Engineer: The target is the cell division protein FtsN from Enterobacteriaceae: MEEAPKTTAEKKDDRSWMIQCGSFKGAEQAETVRAQLAFEGFASHITTNNGWNRVVIGPLKGKESANEMITRLKMAGHANCIRLAARG

The starting antibody Fv, numbered sequentially along each chain, is: VH: EVQLVQSGAEVKKPGESLKISCKGSGYTFTKFLIGWVRQMPGKGLEWMGIISIELSLSRYSPSFQGQVTISADKSITTAYLQWSSLKASDTAMYYCARESDEPNGGFEHWGQGTLVTVSS VL: DIVMTQTPLSSPVTLGQPASISCRSSQSLLNLNGISSLYWLQQRPGQPPRLLIYEASKRFSGVPDRFSGSGAGTDFTLKISRVEAEDVGVYYCMQFLGKHYTFGGGTKVEIK

Structure prediction before any mutation:
Amino acid sequence: MEEAPKTTAEKKDDRSWMIQCGSFKGAEQAETVRAQLAFEGFASHITTNNGWNRVVIGPLKGKESANEMITRLKMAGHANCIRLAARG
Amino acid sequence: EVQLVQSGAEVKKPGESLKISCKGSGYTFTKFLIGWVRQMPGKGLEWMGIISIELSLSRYSPSFQGQVTISADKSITTAYLQWSSLKASDTAMYYCARESDEPNGGFEHWGQGTLVTVSS
Amino acid sequence: DIVMTQTPLSSPVTLGQPASISCRSSQSLLNLNGISSLYWLQQRPGQPPRLLIYEASKRFSGVPDRFSGSGAGTDFTLKISRVEAEDVGVYYCMQFLGKHYTFGGGTKVEIK
Repeated sequence: MEEAPKTTAEKKDDRSWMIQCGSFKGAEQAETVRAQLAFEGFASHITTNNGWNRVVIGPLKGKESANEMITRLKMAGHANCIRLAARG
Repeated sequence: EVQLVQSGAEVKKPGESLKISCKGSGYTFTKFLIGWVRQMPGKGLEWMGIISIELSLSRYSPSFQGQVTISADKSITTAYLQWSSLKASDTAMYYCARESDEPNGGFEHWGQGTLVTVSS
Repeated sequence: DIVMTQTPLSSPVTLGQPASISCRSSQSLLNLNGISSLYWLQQRPGQPPRLLIYEASKRFSGVPDRFSGSGAGTDFTLKISRVEAEDVGVYYCMQFLGKHYTFGGGTKVEIK
């Protein structure tokens, strides 16, 4: 039997979300942004793929956590971070 | 339907205080930023600042830091713009705006405006 | 602060003809994720502003496809392919790169 999407609060969607606050060819640029975020109280890390260095926050559990982080970043002056669903 | 309804026009004298309002409806009030914009007579638009109701935190444009107070009362889904002592140069139309549902969409929903006239 | 310069100041246009509005920023609006943080707003006479375009070129829902945005970095253009009577008003570019929004001075579109 298919279970309807009823009490979703009971079966929380555990999807992880990442927030990308920069993407750079240069590792030094990415580290500068990571360090600035750290001074402002935002823990982030750098992932490297295909020569791009990305400054990311997360994983954050649930869409509400990710949205709250986006708002905190906006209020701290980082208005252009983007929310991405993490891959399983 | 998202609506932002602002308080009515005001005629004030220099030195008086004023608090104008922006009531949000049709959405979860605490989940979106509200911004305030000034438009002086015959002039363009100027950002004044933004508020996160959820975080109880305001951020101001440098030109307006210390000049106004942006606040909200979530129990009545209302944001405010307030002056402690008005100047004639505060004569302008004031708009509130709510951020977009679209990521990086800016401020999509606007109130109808509140005209403030400050003259002796 | 990032200065936004619009030209022309006024654009009288024959009904049904195209209009083109330019916006230049004092520094690149390319954000740290490679996206231009540039917006276009329309303000019809006696009305509040209406957001038309975000991310330099993306139309908001309900915005007619005769409006198009283009450009990147420091030079941006809003085009109206065929101006209609309802398009009369003032058009503003706006940036939100990081900390503060700033607006261009506006371009008045009017029917001649």

Analyst: Every structure and effect here comes from a computed prediction, and none is confirmed by experiment.

Engineer: The first step is light G98Q in CDR-L3, where the glycine backbone hydrogen-bonds to target N80. What happens?

Analyst: It is predicted to be neutral, so glycine stays. Glutamine loses that bond and only grazes target G77, A79 and N80.

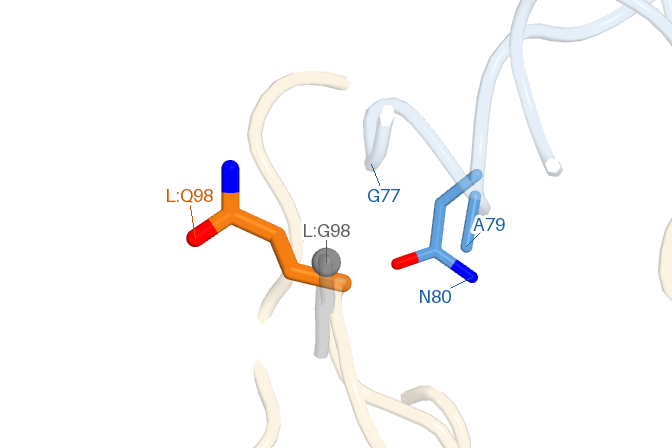
Light G98Q with target G77, A79 and N80, showing the old side chain in gray, the new in orange and target residues in blue. Throughout, dashed lines are the polar contacts of just the one model drawn; some don't hold up in repeat predictions, and the text doesn't count them.

Engineer: What about light G98L, replacing the same glycine?

Analyst: Also neutral, and not kept. Leucine just brushes target A79. Both replacements give up the backbone bond, which suggests it is dispensable.

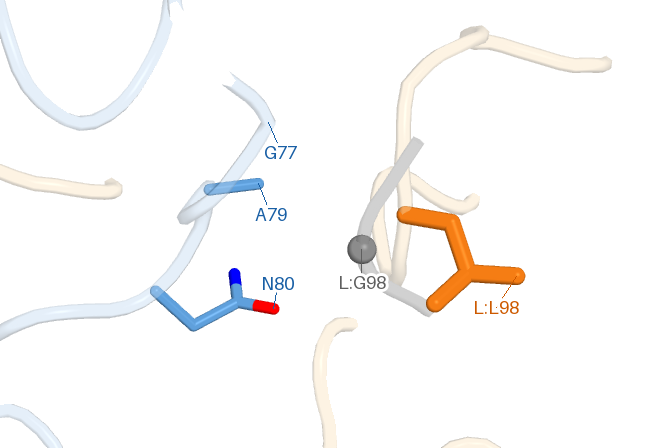
Light G98L with target G77, A79 and N80.

Engineer: Heavy S52 in CDR-H2 rests against target M75. How does heavy S52I fare?

Analyst: It scores far below the running best and is dropped. No reliable binding pose emerges, possibly because a branched side chain needs more room than serine occupies.

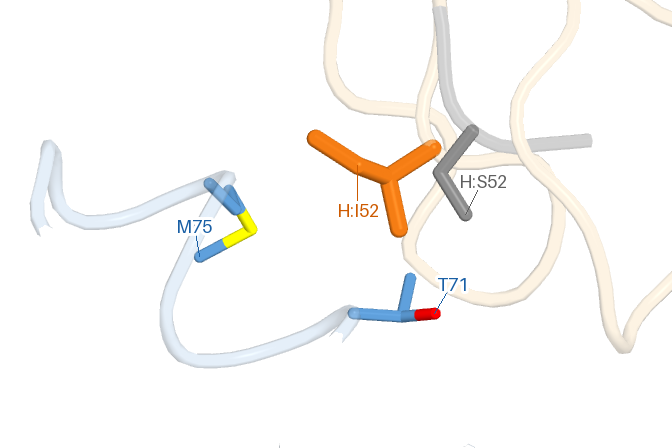
Heavy S52I with target T71 and M75.

Engineer: In the same loop, heavy L55 lies against target T71 and R72. And heavy L55Y?

Analyst: It comes out behind in the prediction, so leucine stays. Tyrosine keeps only target R72. Heavy K31 gains a salt bridge to target E68 and CDR-H3 adds packing, so the contacts do not clearly explain the setback. The rigid ring may fit poorly against this helix.

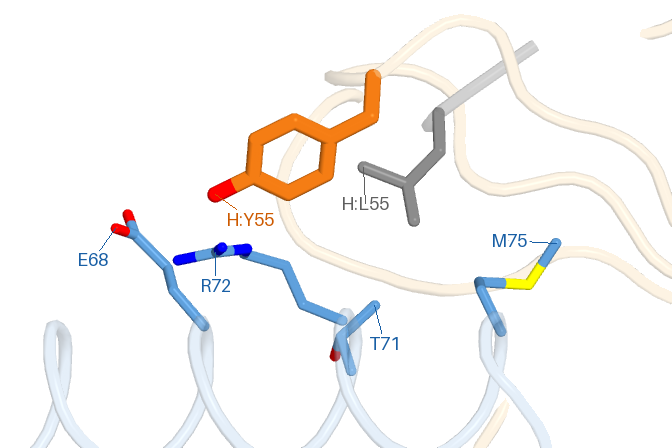
Heavy L55Y with target E68, T71, R72 and M75.

Engineer: Heavy E99 in CDR-H3 forms a salt bridge with target K74. What does heavy E99R do?

Analyst: It is predicted to be strongly deleterious, and glutamate stays. The pose becomes uncertain, probably because an attractive pair turns into two neighboring positive charges.

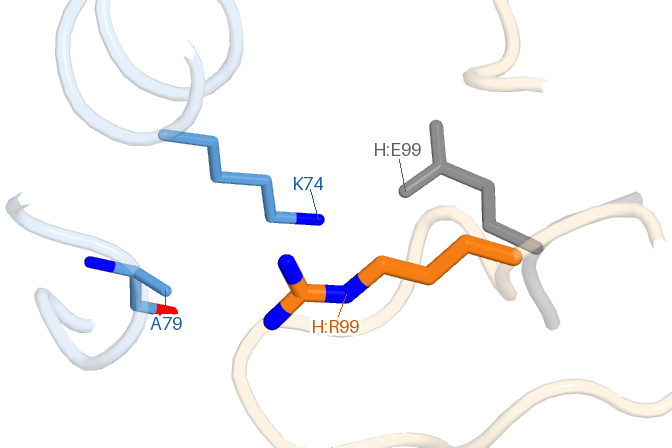
Heavy E99R overlaid on the earlier pose, with target K74 and A79.

Engineer: Heavy K31 in CDR-H1 has a salt bridge to target E64. How about heavy K31Y?

Analyst: It scores level with the running best and is not adopted. Tyrosine leans on target E64, while heavy N104 gains a hydrogen bond to target N80. These contacts may offset the lost charge pair.

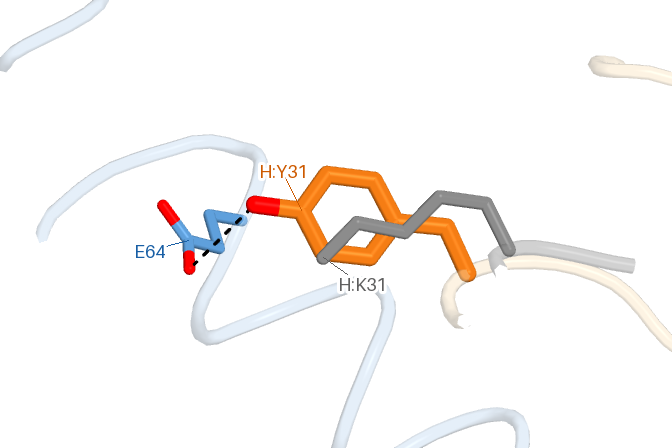
Heavy K31Y with target E64.

Engineer: Light N33 in CDR-L1 hydrogen-bonds to the backbone of target Q20, G22 and N80. It also bonds to the target Q20 side chain and packs against that residue and target I82. What follows from light N33D?

Analyst: It comes out behind and is discarded. There is no dependable pose. Aspartate has a similar shape but lacks the amide's hydrogen-bond donor, which the target backbone probably needs.

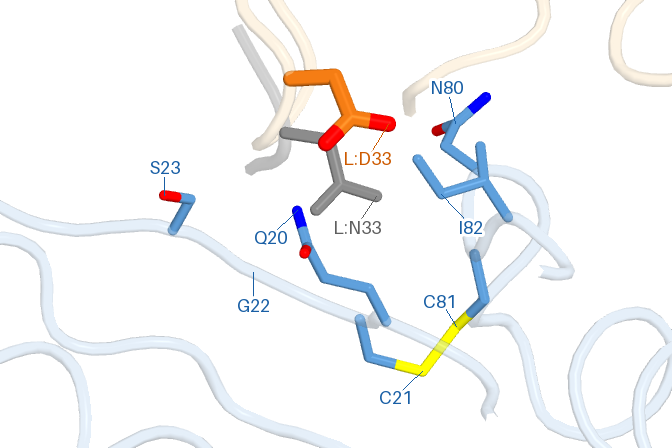
Light N33D overlaid on the earlier pose, with target Q20, G22, N80 and I82.

Engineer: And light N33F, within that same network?

Analyst: It scores far below the running best, so asparagine remains. The antibody cannot be placed confidently. A bulky ring offers no side-chain hydrogen bonds and likely crowds the target strands.

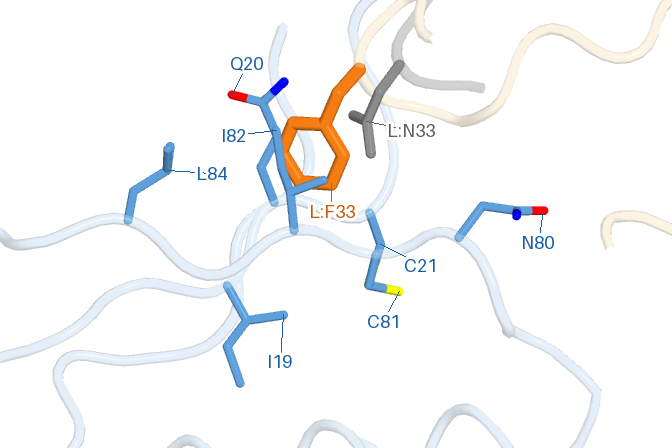
Light N33F overlaid on the earlier pose, with target Q20, C21, N80 and I82.

Engineer: Nearby, light N31 sits against target N80. What about light N31L?

Analyst: It is predicted to be strongly deleterious and is set aside. No trustworthy pose results. The polar amide may support the loop's shape in a way leucine cannot.

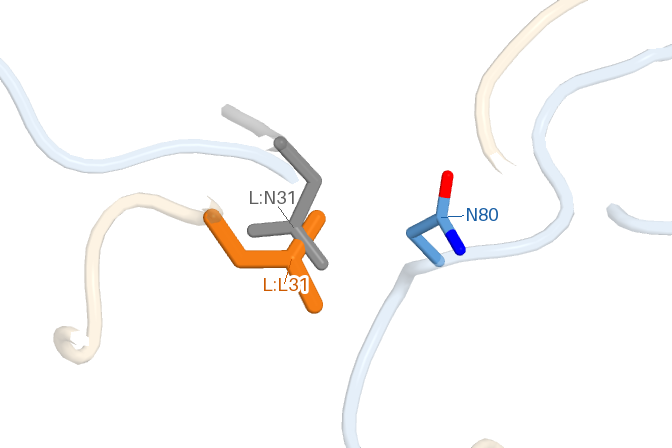
Light N31L overlaid on the earlier pose, with target N80.

Engineer: Heavy L57 in CDR-H2 touches target M75. Does heavy L57V change anything?

Analyst: The prediction is neutral, and leucine stays. Valine still reaches target M75, and heavy L55 now does too, so a shorter nonpolar side chain seems sufficient.

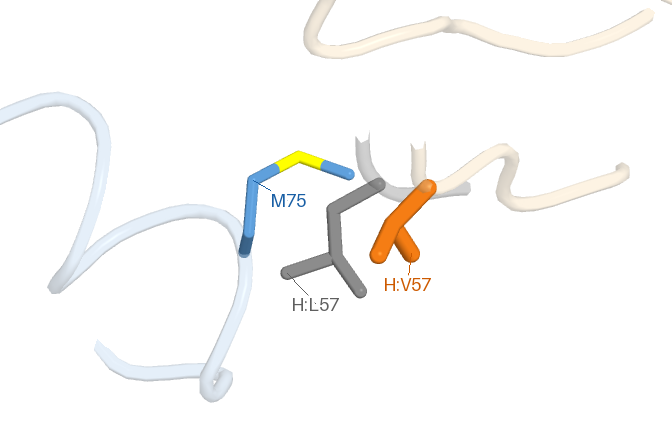
Heavy L57V with target M75.

Engineer: Heavy L55Q returns to the leucine against target T71 and R72. How does it do?

Analyst: It comes out ahead and becomes the running best. Glutamine keeps only target R72. Heavy K31 gains packing and a salt bridge with target E68, heavy P103 meets target I70, and light G98 loses its bond to target N80. Tyrosine brought that salt bridge too, so it cannot be the whole explanation. A flexible polar side chain may suit this charged helix better than leucine or a ring.

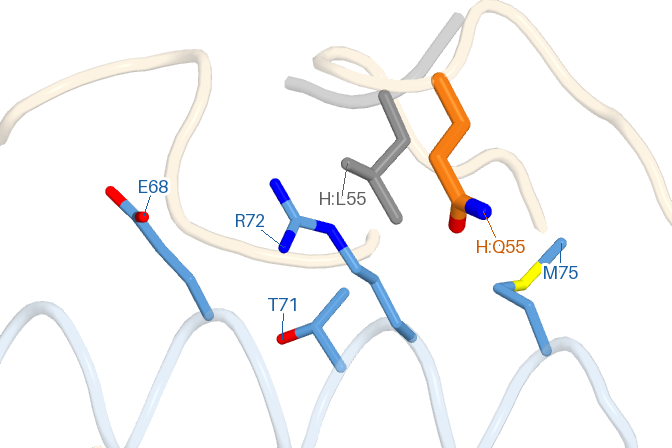
Heavy L55Q with target E68, T71, R72 and M75.

Engineer: On that new design, heavy S58 in CDR-H2 only skims target M75. What about heavy S58T?

Analyst: It is predicted to be neutral and is not carried forward. Threonine is just as peripheral, and heavy L57 loses its packing against target M75 at no evident cost.

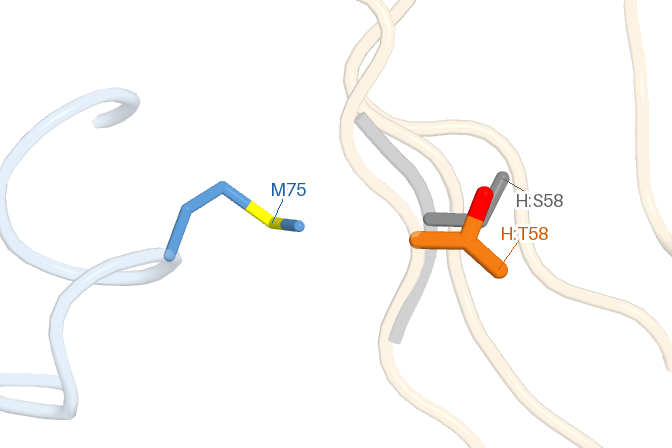
Heavy S58T with target M75.

Engineer: Light F96 in CDR-L3 lies against target A79, and its backbone bonds to target N80. And light F96Y?

Analyst: It scores about the same, so phenylalanine stays. Both contacts persist, and the extra hydroxyl appears to add nothing.

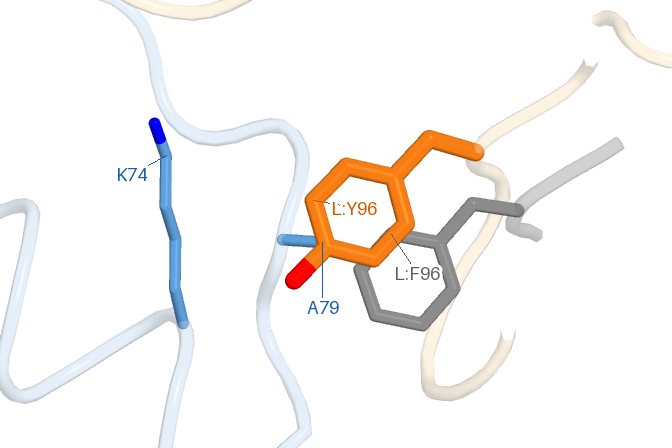
Light F96Y with target K74 and A79.

Engineer: Light N33 still bonds to target Q20, G22 and N80. What does light N33Q give?

Analyst: It comes out far behind and is dropped, with no credible pose. Glutamine keeps the amide but extends it by one carbon. Together with aspartate and phenylalanine, this suggests that the site needs both asparagine's chemistry and its length.

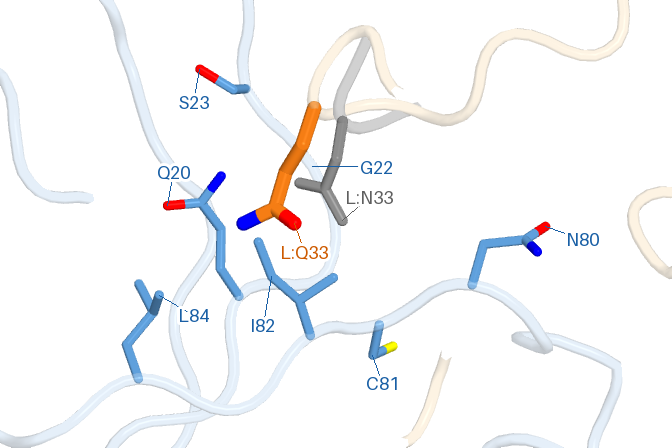
Light N33Q overlaid on the earlier pose, with target Q20, G22, N80 and I82.

Engineer: Heavy K31 now packs against target E68 and forms a salt bridge with it. How does heavy K31I fare?

Analyst: It is predicted to be beneficial and joins heavy L55Q in the running best. Isoleucine contacts target E64 and E68, and its backbone bonds to target T71. Hydrogen bonds also appear from heavy T28 to target E64, and from heavy D101 to target N67 and R83. A compact branched residue may seat the loops better than lysine or tyrosine, though tyrosine was assessed on an earlier design.

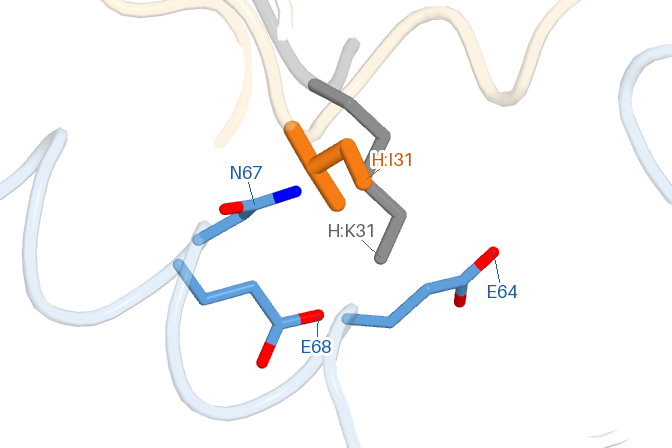
Heavy K31I with target E64, N67 and E68.

Engineer: Heavy P103 in CDR-H3 touches target I70 and R83, with a backbone bond to target K74. What about heavy P103V?

Analyst: It scores above the running best and is kept. Valine itself makes no consistent target contact. However, heavy E102 gains salt bridges to target K63 and R83, and heavy N104 trades packing against target N80 for a hydrogen bond to target K74. Removing proline's backbone constraint probably lets these neighbors reposition.

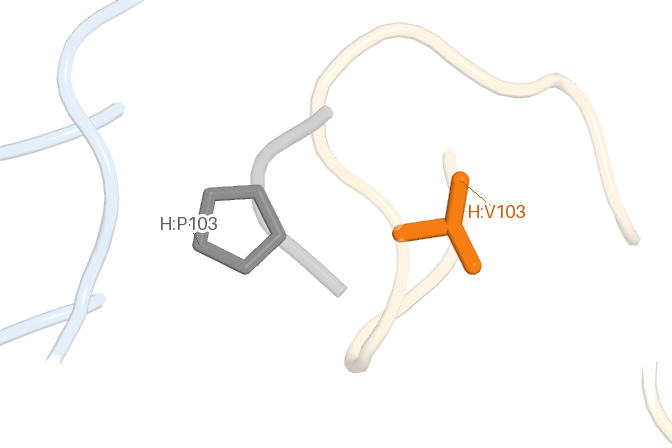
Heavy P103V, with the old binder overlaid on the new pose and no target residue near enough to draw.

Engineer: Light F96 now rests on target K74 and A79, still bonding to target N80. What happens with light F96N?

Analyst: It is predicted to be deleterious, so the ring stays. Asparagine hardly reaches target A79. Heavy I31, D101 and N104 also lose their links to target T71, K63 and K74, respectively. Since tyrosine is tolerated, aromatic bulk here likely steadies the wider interface.

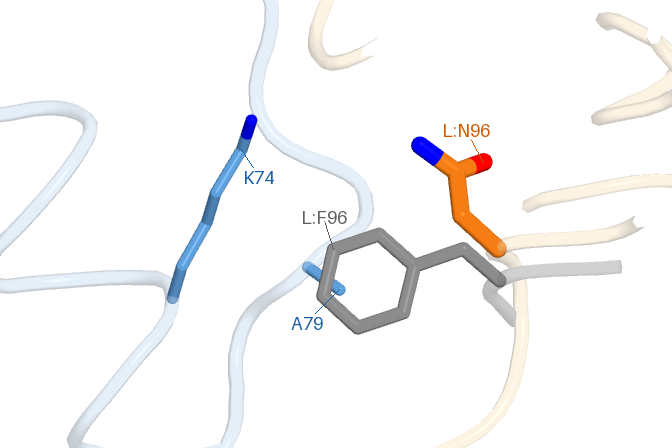
Light F96N with target K74 and A79.

Engineer: And light N31R, at the asparagine against target N80?

Analyst: It scores far below the running best and is rejected. The pose is unresolved. With leucine also far behind, the position seems to need a side chain that is both small and polar.

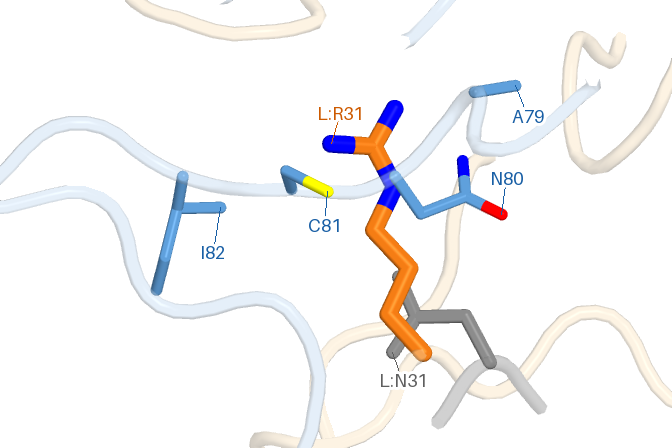
Light N31R overlaid on the earlier pose, with target A79, N80, C81 and I82.

Engineer: Which design is best overall?

Analyst: The one carrying heavy L55Q, K31I and P103V. It scores far above the start, with a confidently predicted interface: VH: EVQLVQSGAEVKKPGESLKISCKGSGYTFTIFLIGWVRQMPGKGLEWMGIISIEQSLSRYSPSFQGQVTISADKSITTAYLQWSSLKASDTAMYYCARESDEVNGGFEHWGQGTLVTVSS VL: DIVMTQTPLSSPVTLGQPASISCRSSQSLLNLNGISSLYWLQQRPGQPPRLLIYEASKRFSGVPDRFSGSGAGTDFTLKISRVEAEDVGVYYCMQFLGKHYTFGGGTKVEIK

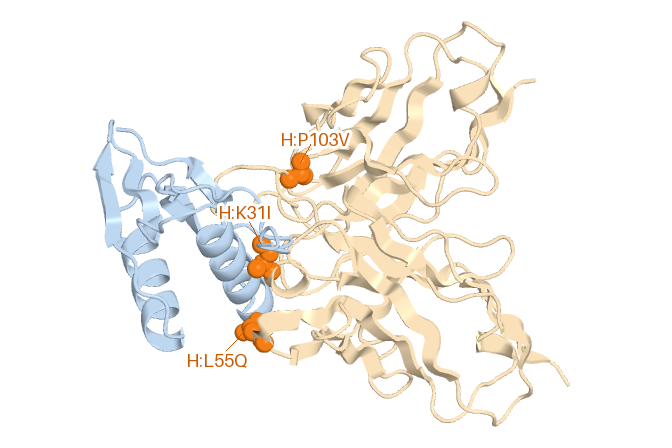
The final complex, with the target pale blue, the binder pale orange and side chains that differ from the start as orange spheres.

Engineer: What does this target want from a binder?

Analyst: Around target Q20, G22 and N80, the predictions favor short amides, keeping light N31 and N33, plus an aromatic ring at light 96 against target K74 and A79. Target M75 is surrounded by heavy L33, I50, S52, L57 and R59, with the small serine preferred over isoleucine at heavy 52. Acidic CDR-H3 residues meet the target's positive charges: heavy E99 pairs with target K74, and heavy D101 and E102 with target K63 and R83.

The predictions also favor compact, nonpolar isoleucine at heavy 31, flexible, polar glutamine at heavy 55, and valine over proline at heavy 103, apparently for its neighbors' sake. They argue against reversing the charge at heavy 99, adding bulk at heavy 52, putting a ring at heavy 55, removing the ring at light 96, or replacing either light N31 or N33, where the latter resists even close chemical relatives.